The surface this binder covered in the model was mostly the exposed side of one helix, where an arginine, a threonine and an alanine lay close together, bordered by loops and a pair of leucines. It belonged to a helix-turn-helix transcriptional regulator from Demequina, and the binder was a nanobody of 117 residues.

Here was the target: MPPRRTRPRDLGSDWPDRVVDDPAGEVARRIAVALRTATAGLSLRQVAEATGVNYTTVRDVLLGNTFGDSITISRLEIGLGVALWPADFTAAAARRRGVADDAEAP

And here was the starting nanobody: QLQLVESGGGLVQAGGSLRLSCTASGSSYYMGWFRQGPGKEREFVAVINVRAGDTYYVDSVKGRFTISRDNAKNTLYLQMNSLKSEDTAVYYCAAKRFYRDFDWDYWGKGTRVTVSS

Modelled complex:
Amino acid sequence: MPPRRTRPRDLGSDWPDRVVDDPAGEVARRIAVALRTATAGLSLRQVAEATGVNYTTVRDVLLGNTFGDSITISRLEIGLGVALWPADFTAAAARRRGVADDAEAP
Amino acid sequence: QLQLVESGGGLVQAGGSLRLSCTASGSSYYMGWFRQGPGKEREFVAVINVRAGDTYYVDSVKGRFTISRDNAKNTLYLQMNSLKSEDTAVYYCAAKRFYRDFDWDYWGKGTRVTVSS
Repeated sequence: MPPRRTRPRDLGSDWPDRVVDDPAGEVARRIAVALRTATAGLSLRQVAEATGVNYTTVRDVLLGNTFGDSITISRLEIGLGVALWPADFTAAAARRRGVADDAEAP
Repeated sequence: QLQLVESGGGLVQAGGSLRLSCTASGSSYYMGWFRQGPGKEREFVAVINVRAGDTYYVDSVKGRFTISRDNAKNTLYLQMNSLKSEDTAVYYCAAKRFYRDFDWDYWGKGTRVTVSS
């Protein structure tokens, strides 16, 4: 059987309200929350028109059904005029990988 | 049912400022402002994520309008600066109760803003 793709929402619980321990899942959660706010006043079709990303993909990112790839995230950011990628989080997460067993405070 | 009551509208000269308020009877995930100018369709103005504080604005108001919220008073604000005649509209407060609500189901009755030249 082909392996089942892990969805961002499967890496945690209560999508998107609960922080996800897995850094990739938490990145996806932060993207979804930022995207949801930026699109709250628009229909999904209006988002698709503004960004060139079809509405099914937008909905799946928001609901945690798929990871957005770099092309998708770039088109959303440019079309909506917002930052979606959580750069500070990923930089901090990369630094913690070097000291994974320490009780680190930020 | 969630009830929304706007206030703060009035007549102001171009370049002036107004602050709109919207008191909510309950909690919601998103709150926002919409407006409807004479002979126009209702349009999005601004939104805030009530918990996270993230905001988003339509391009025509960026830098001039600020959406904010007093969580203790369950009150949403829209600070409108550098007003233009094009901002003349009835302003509506709206809410989405849950993250998964893609439609705005709760609306106030509106407050009228007139910007004179």

All the structures and binding outcomes here were computed, not measured. Residue numbers simply run along each chain, with no antibody numbering scheme.

At the outset, the target's Arg36 was surrounded by the binder's Tyr30, Lys96, Tyr99, Asp101 and Phe102. Target Thr37 met binder Tyr30, Val47 and Tyr56, while target Ala40 met binder Val47 and Trp104. Each mutant carried one mutation, chosen by a script, and was compared with the design it came from, the best so far, which I'll call the current lead.

The first mutant was R100Y. The binder's Arg100 rested against target Leu63, close to the like charge of target Arg9. Per the model, the mutation probably impaired recognition of the target. The mutant could not be placed with confidence, so there were no new contacts to read. Whatever was gained by removing a repulsion apparently did not make up for losing the arginine.

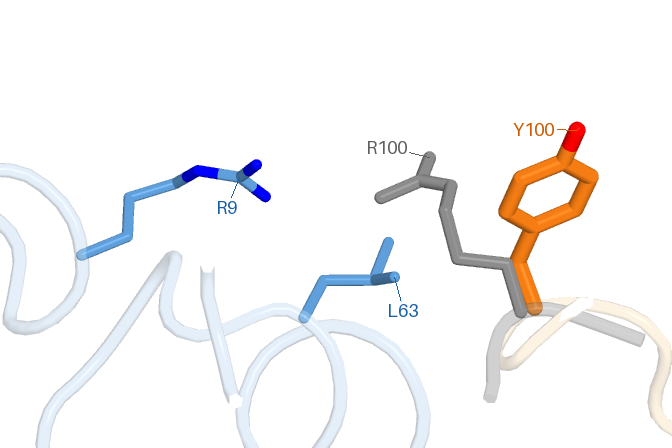
R100Y beside target Arg9 and Leu63, with the old side chain in gray, the new one in orange and target residues in blue. Throughout, dashed lines are the polar contacts of just the one model drawn; the discussion ignores those that don't recur across predictions.

Next came D54S, at a binder aspartate that only grazed target Val33 and Thr37. This mutant was predicted to associate about as readily as the current lead, and it was not kept. Serine still brushed Thr37, although binder Val47 lost its packing there. A small polar residue seemed an adequate substitute at this edge.

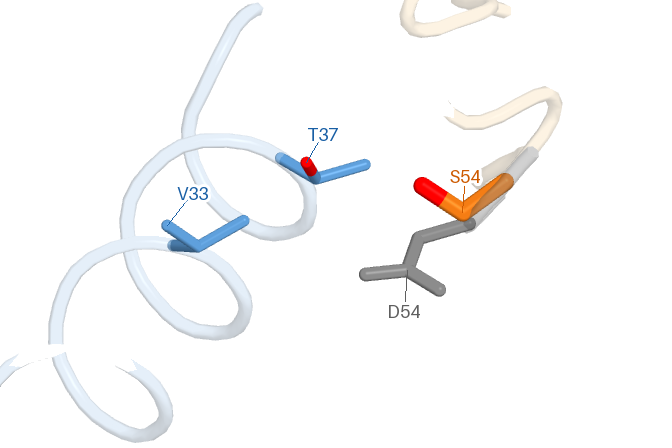
D54S with target Val33 and Thr37.

W104M replaced a binder tryptophan that lay against target Ala40 and hydrogen-bonded to its backbone. Modeling suggested that the binder lost affinity. No dependable pose emerged, but methionine has neither the broad ring nor its NH donor, and either might have been missed.

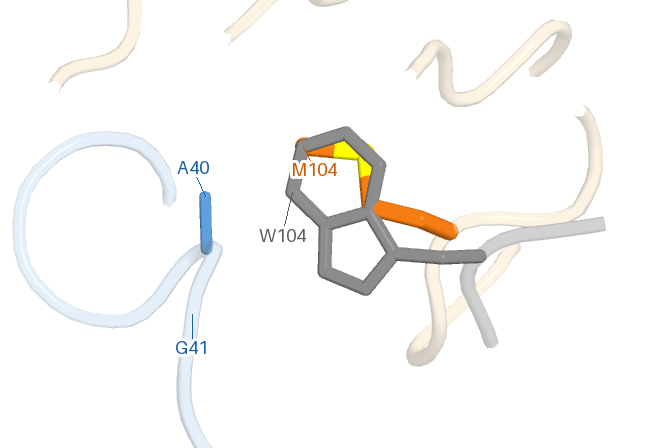
W104M with target Ala40 and Gly41.

Then there was Y99L. The binder's Tyr99 nestled against target Pro16, Arg36 and Leu62, with a hydrogen bond from its own backbone to Arg36 and another from its side chain to the backbone of Leu62. The prediction marked this mutation as affinity-reducing. Leucine's contacts were uncertain, though it plausibly could not replace a flat ring tipped with a hydroxyl.

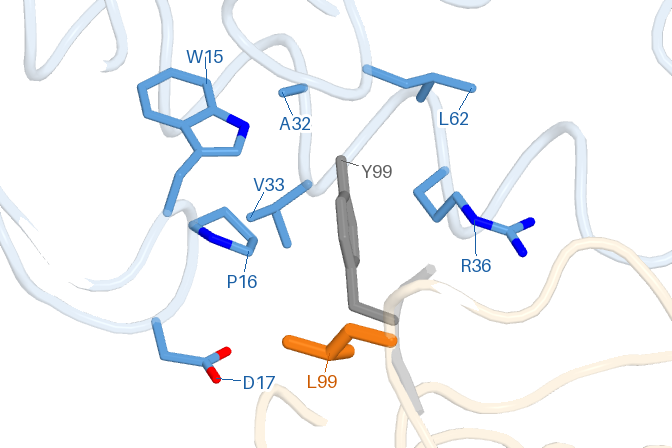
Y99L laid onto the earlier design's pose, among target residues including Pro16, Arg36 and Leu62.

Y99F kept that ring, which had touched target Pro16, Arg36 and Leu62, and removed only the hydroxyl. The computed outcome was a loss of binding, with no trustworthy pose. That pointed to the hydroxyl itself, probably through its bond to the Leu62 backbone.

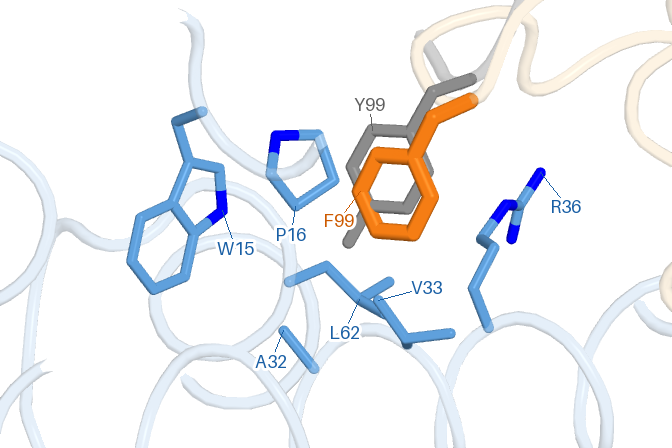
Y99F with its target neighbors, including Pro16, Ala32, Arg36 and Leu62.

Y99V put a short, branched side chain where the same tyrosine had spanned target Pro16, Arg36 and Leu62. According to the model, recognition probably suffered. The complex was too uncertain to inspect, but all three replacements fitted the idea that this site needed a hydrogen-bonding group at the end of a long reach.

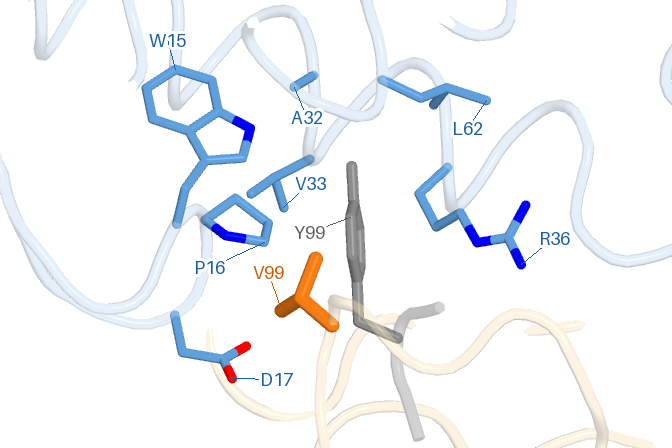
Y99V laid onto the earlier design's pose, near target Trp15, Pro16, Arg36 and Leu62.

With D54N, the binder aspartate that skimmed target Val33 and Thr37 became its neutral amide. The mutant was expected to associate less readily than the current lead, and it had no reliable placement. Serine had also removed the charge without a penalty, so charge alone was no explanation, and the contacts offered no other.

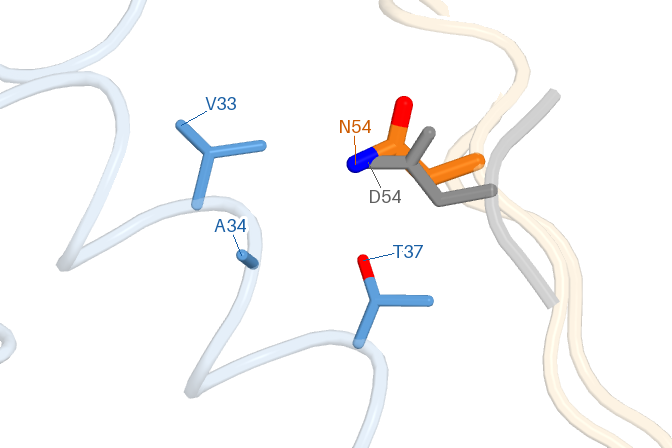
D54N with target Val33, Ala34 and Thr37.

V47Y enlarged a binder valine that sat against target Thr37 and Ala40. Modeling suggested that affinity stayed about the same, so the current lead stood. Tyrosine kept both contacts and added a hydrogen bond to Thr37, but the whole pose shifted. Binder Phe44, Asn49 and Tyr99 picked up target Ala40, Asp17 and Trp15, respectively. Meanwhile binder Tyr30 lost its packing against target Thr37, and binder Tyr56 left target Ala38 and Val82. The gains and losses may simply have canceled.

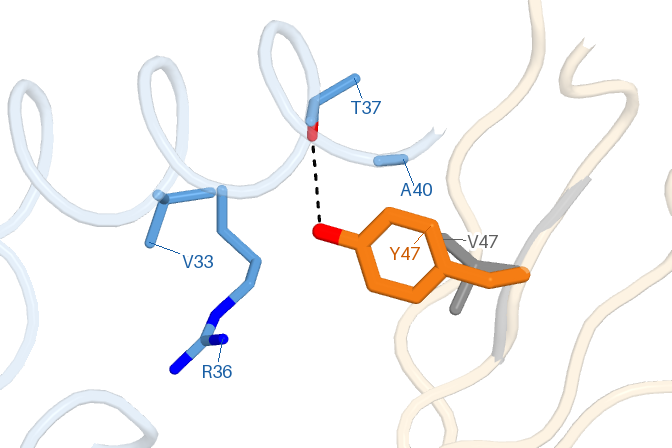
V47Y with the old binder laid onto the new pose, beside target Val33, Arg36, Thr37 and Ala40.

In F102T, threonine took the place of a binder phenylalanine that leaned on target Arg36. This was classed as affinity-reducing in the calculation, which left the pose unresolved. An aromatic face is a good partner for arginine, and a small polar side chain presumably covered it less well.

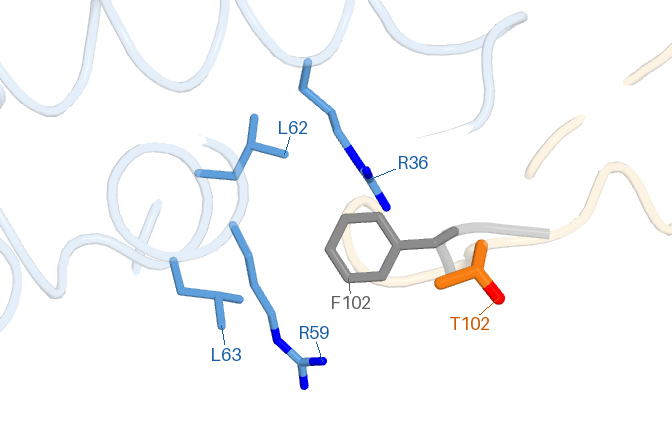
F102T with target Arg36, Arg59, Leu62 and Leu63.

R100V returned to the binder arginine that touched target Leu63 near target Arg9. The predicted result was weaker binding, again without a credible pose. Since neither tyrosine nor valine had served, arginine's long, flexible chain may have suited this spot despite the neighboring charge.

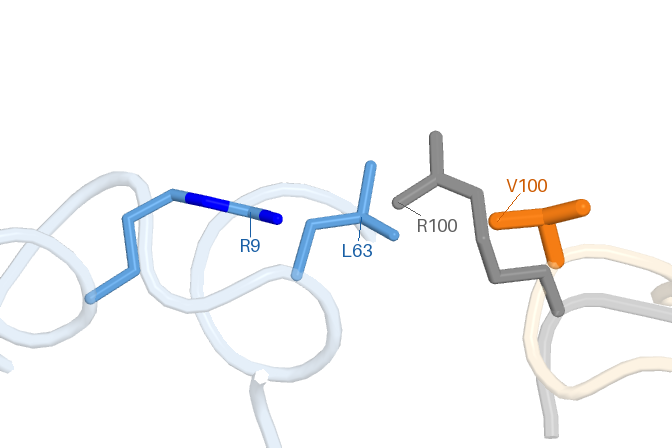
R100V with target Arg9 and Leu63.

D54L brought a hydrophobic side chain to where the binder's aspartate made glancing contact with target Val33 and Thr37. Per the model, it probably impaired recognition. Leucine could not be located with any certainty. Perhaps this edge preferred something small and easily hydrated, though the asparagine result showed that polarity was not enough.

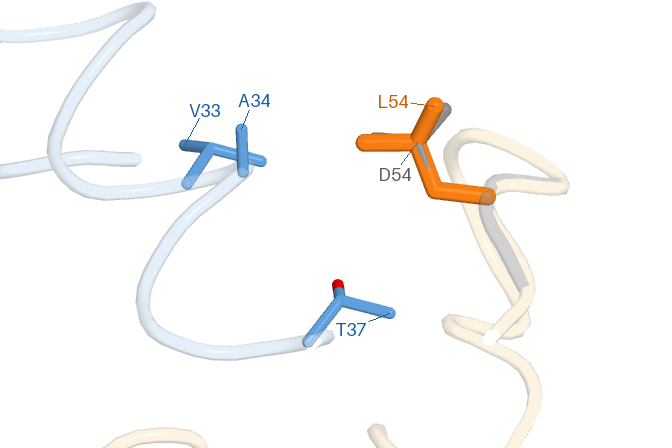
D54L laid onto the earlier design's pose, with target Val33, Ala34 and Thr37.

Y30H changed a binder tyrosine that lay across target Arg36 and Thr37 and hydrogen-bonded to the threonine. The mutant was predicted to associate more readily than the starting design, and it became the current lead. Histidine preserved those contacts and also touched target Ala40. Elsewhere, binder Asp54 gained a hydrogen bond to target Thr37, while binder Tyr29 lost one to target Asp17. The smaller ring may have settled more comfortably against the helix while still offering a polar partner.

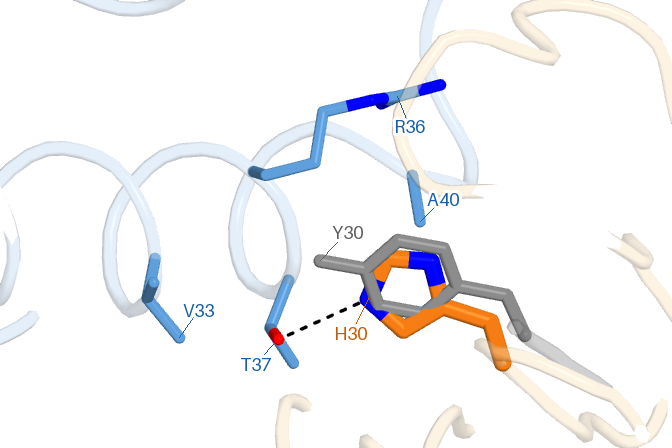
Y30H with target Val33, Arg36, Thr37 and Ala40.

On that background came D54R, replacing a binder aspartate that now both pressed against target Thr37 and hydrogen-bonded to it. Modeling suggested a large loss of affinity, and gave no convincing pose. Beyond removing the aspartate's bond, the mutation brought bulk and positive charge toward a helix already bearing target Arg36, which could explain the size of the drop.

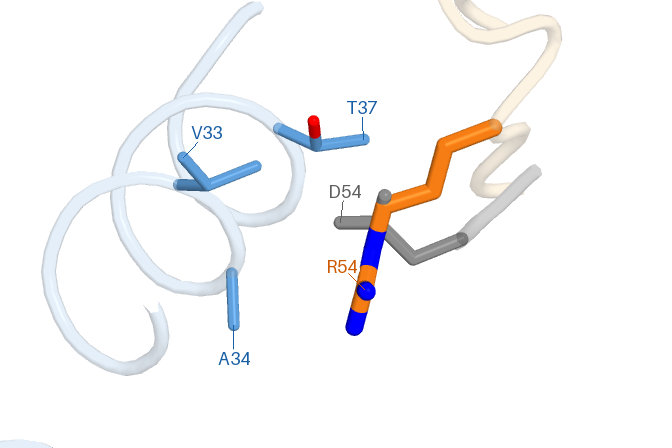
D54R with target Val33, Ala34 and Thr37.

A52T altered a binder alanine that scarcely reached target Val33. The prediction marked it as affinity-enhancing, and it joined Y30H in the current lead. Threonine itself still only brushed Val33. Around it, however, binder Asn49 began to pack against target Thr37 and hydrogen-bond to it, while binder Asp54 and Tyr56 gave up their contacts with that residue. The benefit was probably indirect, through a rearrangement of the binder's loop.

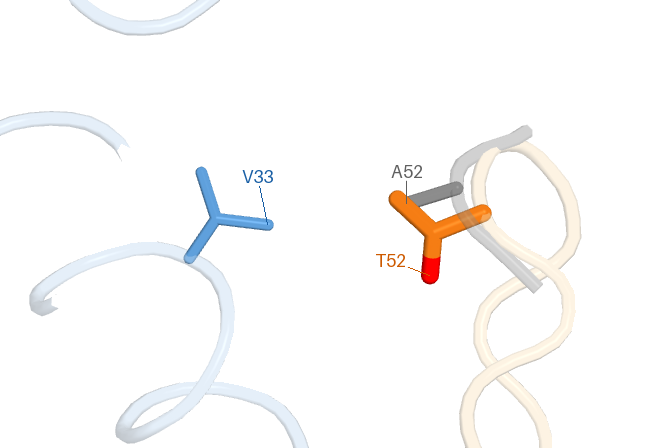
A52T with target Val33.

K96Q came next. In the current lead, binder Lys96 hydrogen-bonded to the backbone of target Ala40 and held its positive charge near target Arg36. The computed outcome was a large gain in binding, and the mutation was carried forward with the other two. Glutamine formed a hydrogen bond to Arg36. The bond to Ala40 went, as did the packing of binder His30 on target Ala40 and of binder Phe102 on target Leu62. Turning a repulsion into a hydrogen bond at the center of the site likely outweighed those losses.

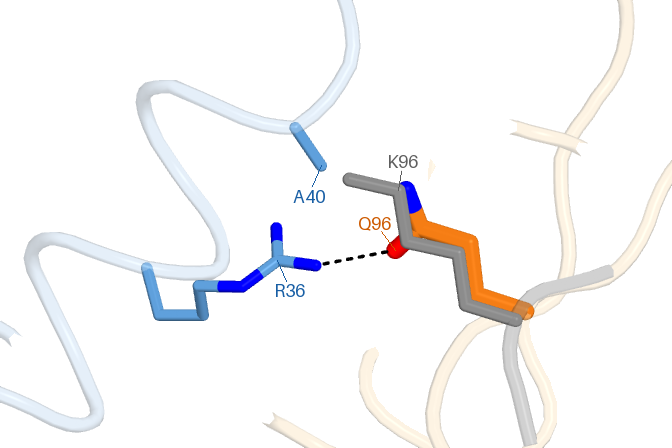
K96Q with target Arg36 and Ala40.

D101V replaced a binder aspartate whose backbone hydrogen-bonded to target Arg36. In the model, recognition was probably impaired, so the current lead stayed. Valine hardly met Arg36, and binder Tyr99 lost its packing against target Leu62, although binder Arg100 was no longer close to the charge of target Arg9. Even a backbone bond can depend on the side chain, and aspartate may have helped shape this loop or complemented the arginine's charge.

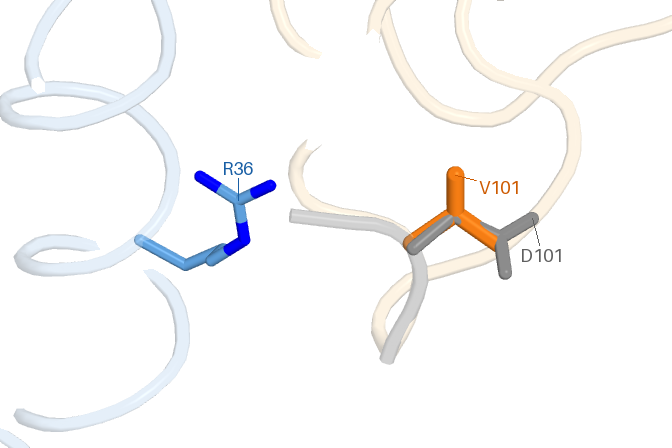
D101V with target Arg36.

W104E put a carboxylate in place of the binder tryptophan that still covered target Ala40 and bonded to its backbone. Modeling suggested that the binder lost a great deal of affinity, and no pose could be trusted. Like methionine, glutamate lacks the ring and the donor, and it would presumably have added the cost of burying a charge near a backbone carbonyl.

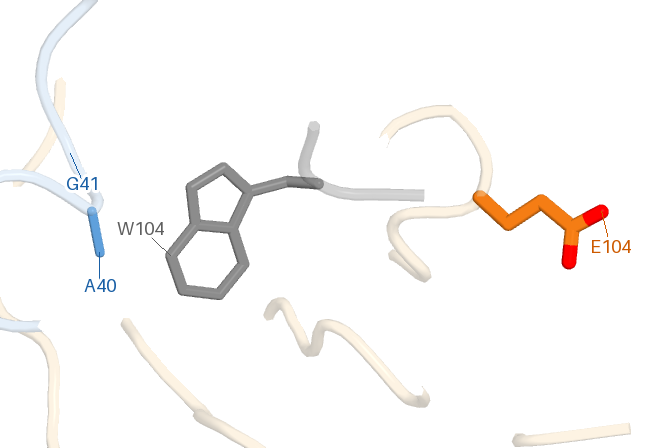
W104E laid onto the earlier design's pose, with target Ala40 and Gly41.

So the best design carried Y30H, A52T and K96Q. It was predicted to bind far better than the start, and its interface was modeled with confidence.

Its sequence was: QLQLVESGGGLVQAGGSLRLSCTASGSSYHMGWFRQGPGKEREFVAVINVRTGDTYYVDSVKGRFTISRDNAKNTLYLQMNSLKSEDTAVYYCAAQRFYRDFDWDYWGKGTRVTVSS

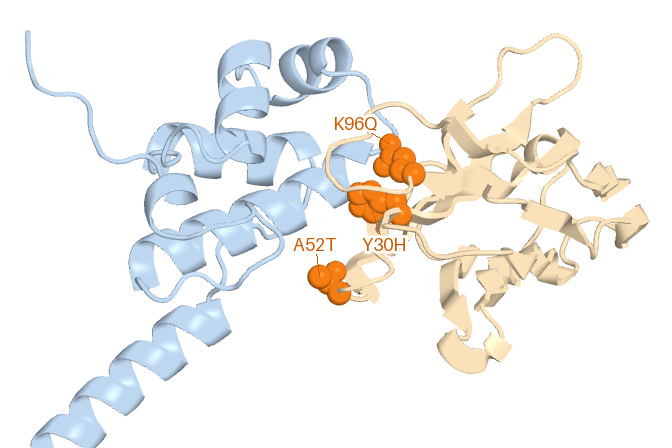
The whole final complex, with the target in pale blue, the binder in pale orange and the side chains changed by Y30H, A52T and K96Q as orange spheres.

What, then, did this target want from a binder? Around target Arg36, the predictions favored a neutral hydrogen-bonding partner at binder position 96, tyrosine with its hydroxyl at 99, aspartate at 101 and an aromatic ring at 102. Along target Thr37 and Ala40, they favored a compact polar ring at binder position 30 and tryptophan at 104, with either valine or tyrosine at 47. Threonine was preferred at binder position 52, perhaps for positioning binder Asn49. At the rim, binder Arg51 made a salt bridge with target Asp17, binder Phe44 met target Gly41, and binder Tyr56 met target Ala38, Leu80 and Val82, though none of these three was varied.

The predictions argued against lysine at binder position 96, against giving up the rings at 99, 102 or 104, and against asparagine, leucine or especially arginine at 54. Nor did they favor removing every like charge: the binder's Arg100 stayed near the target's Arg9, and both replacements tried there were predicted to bind less well.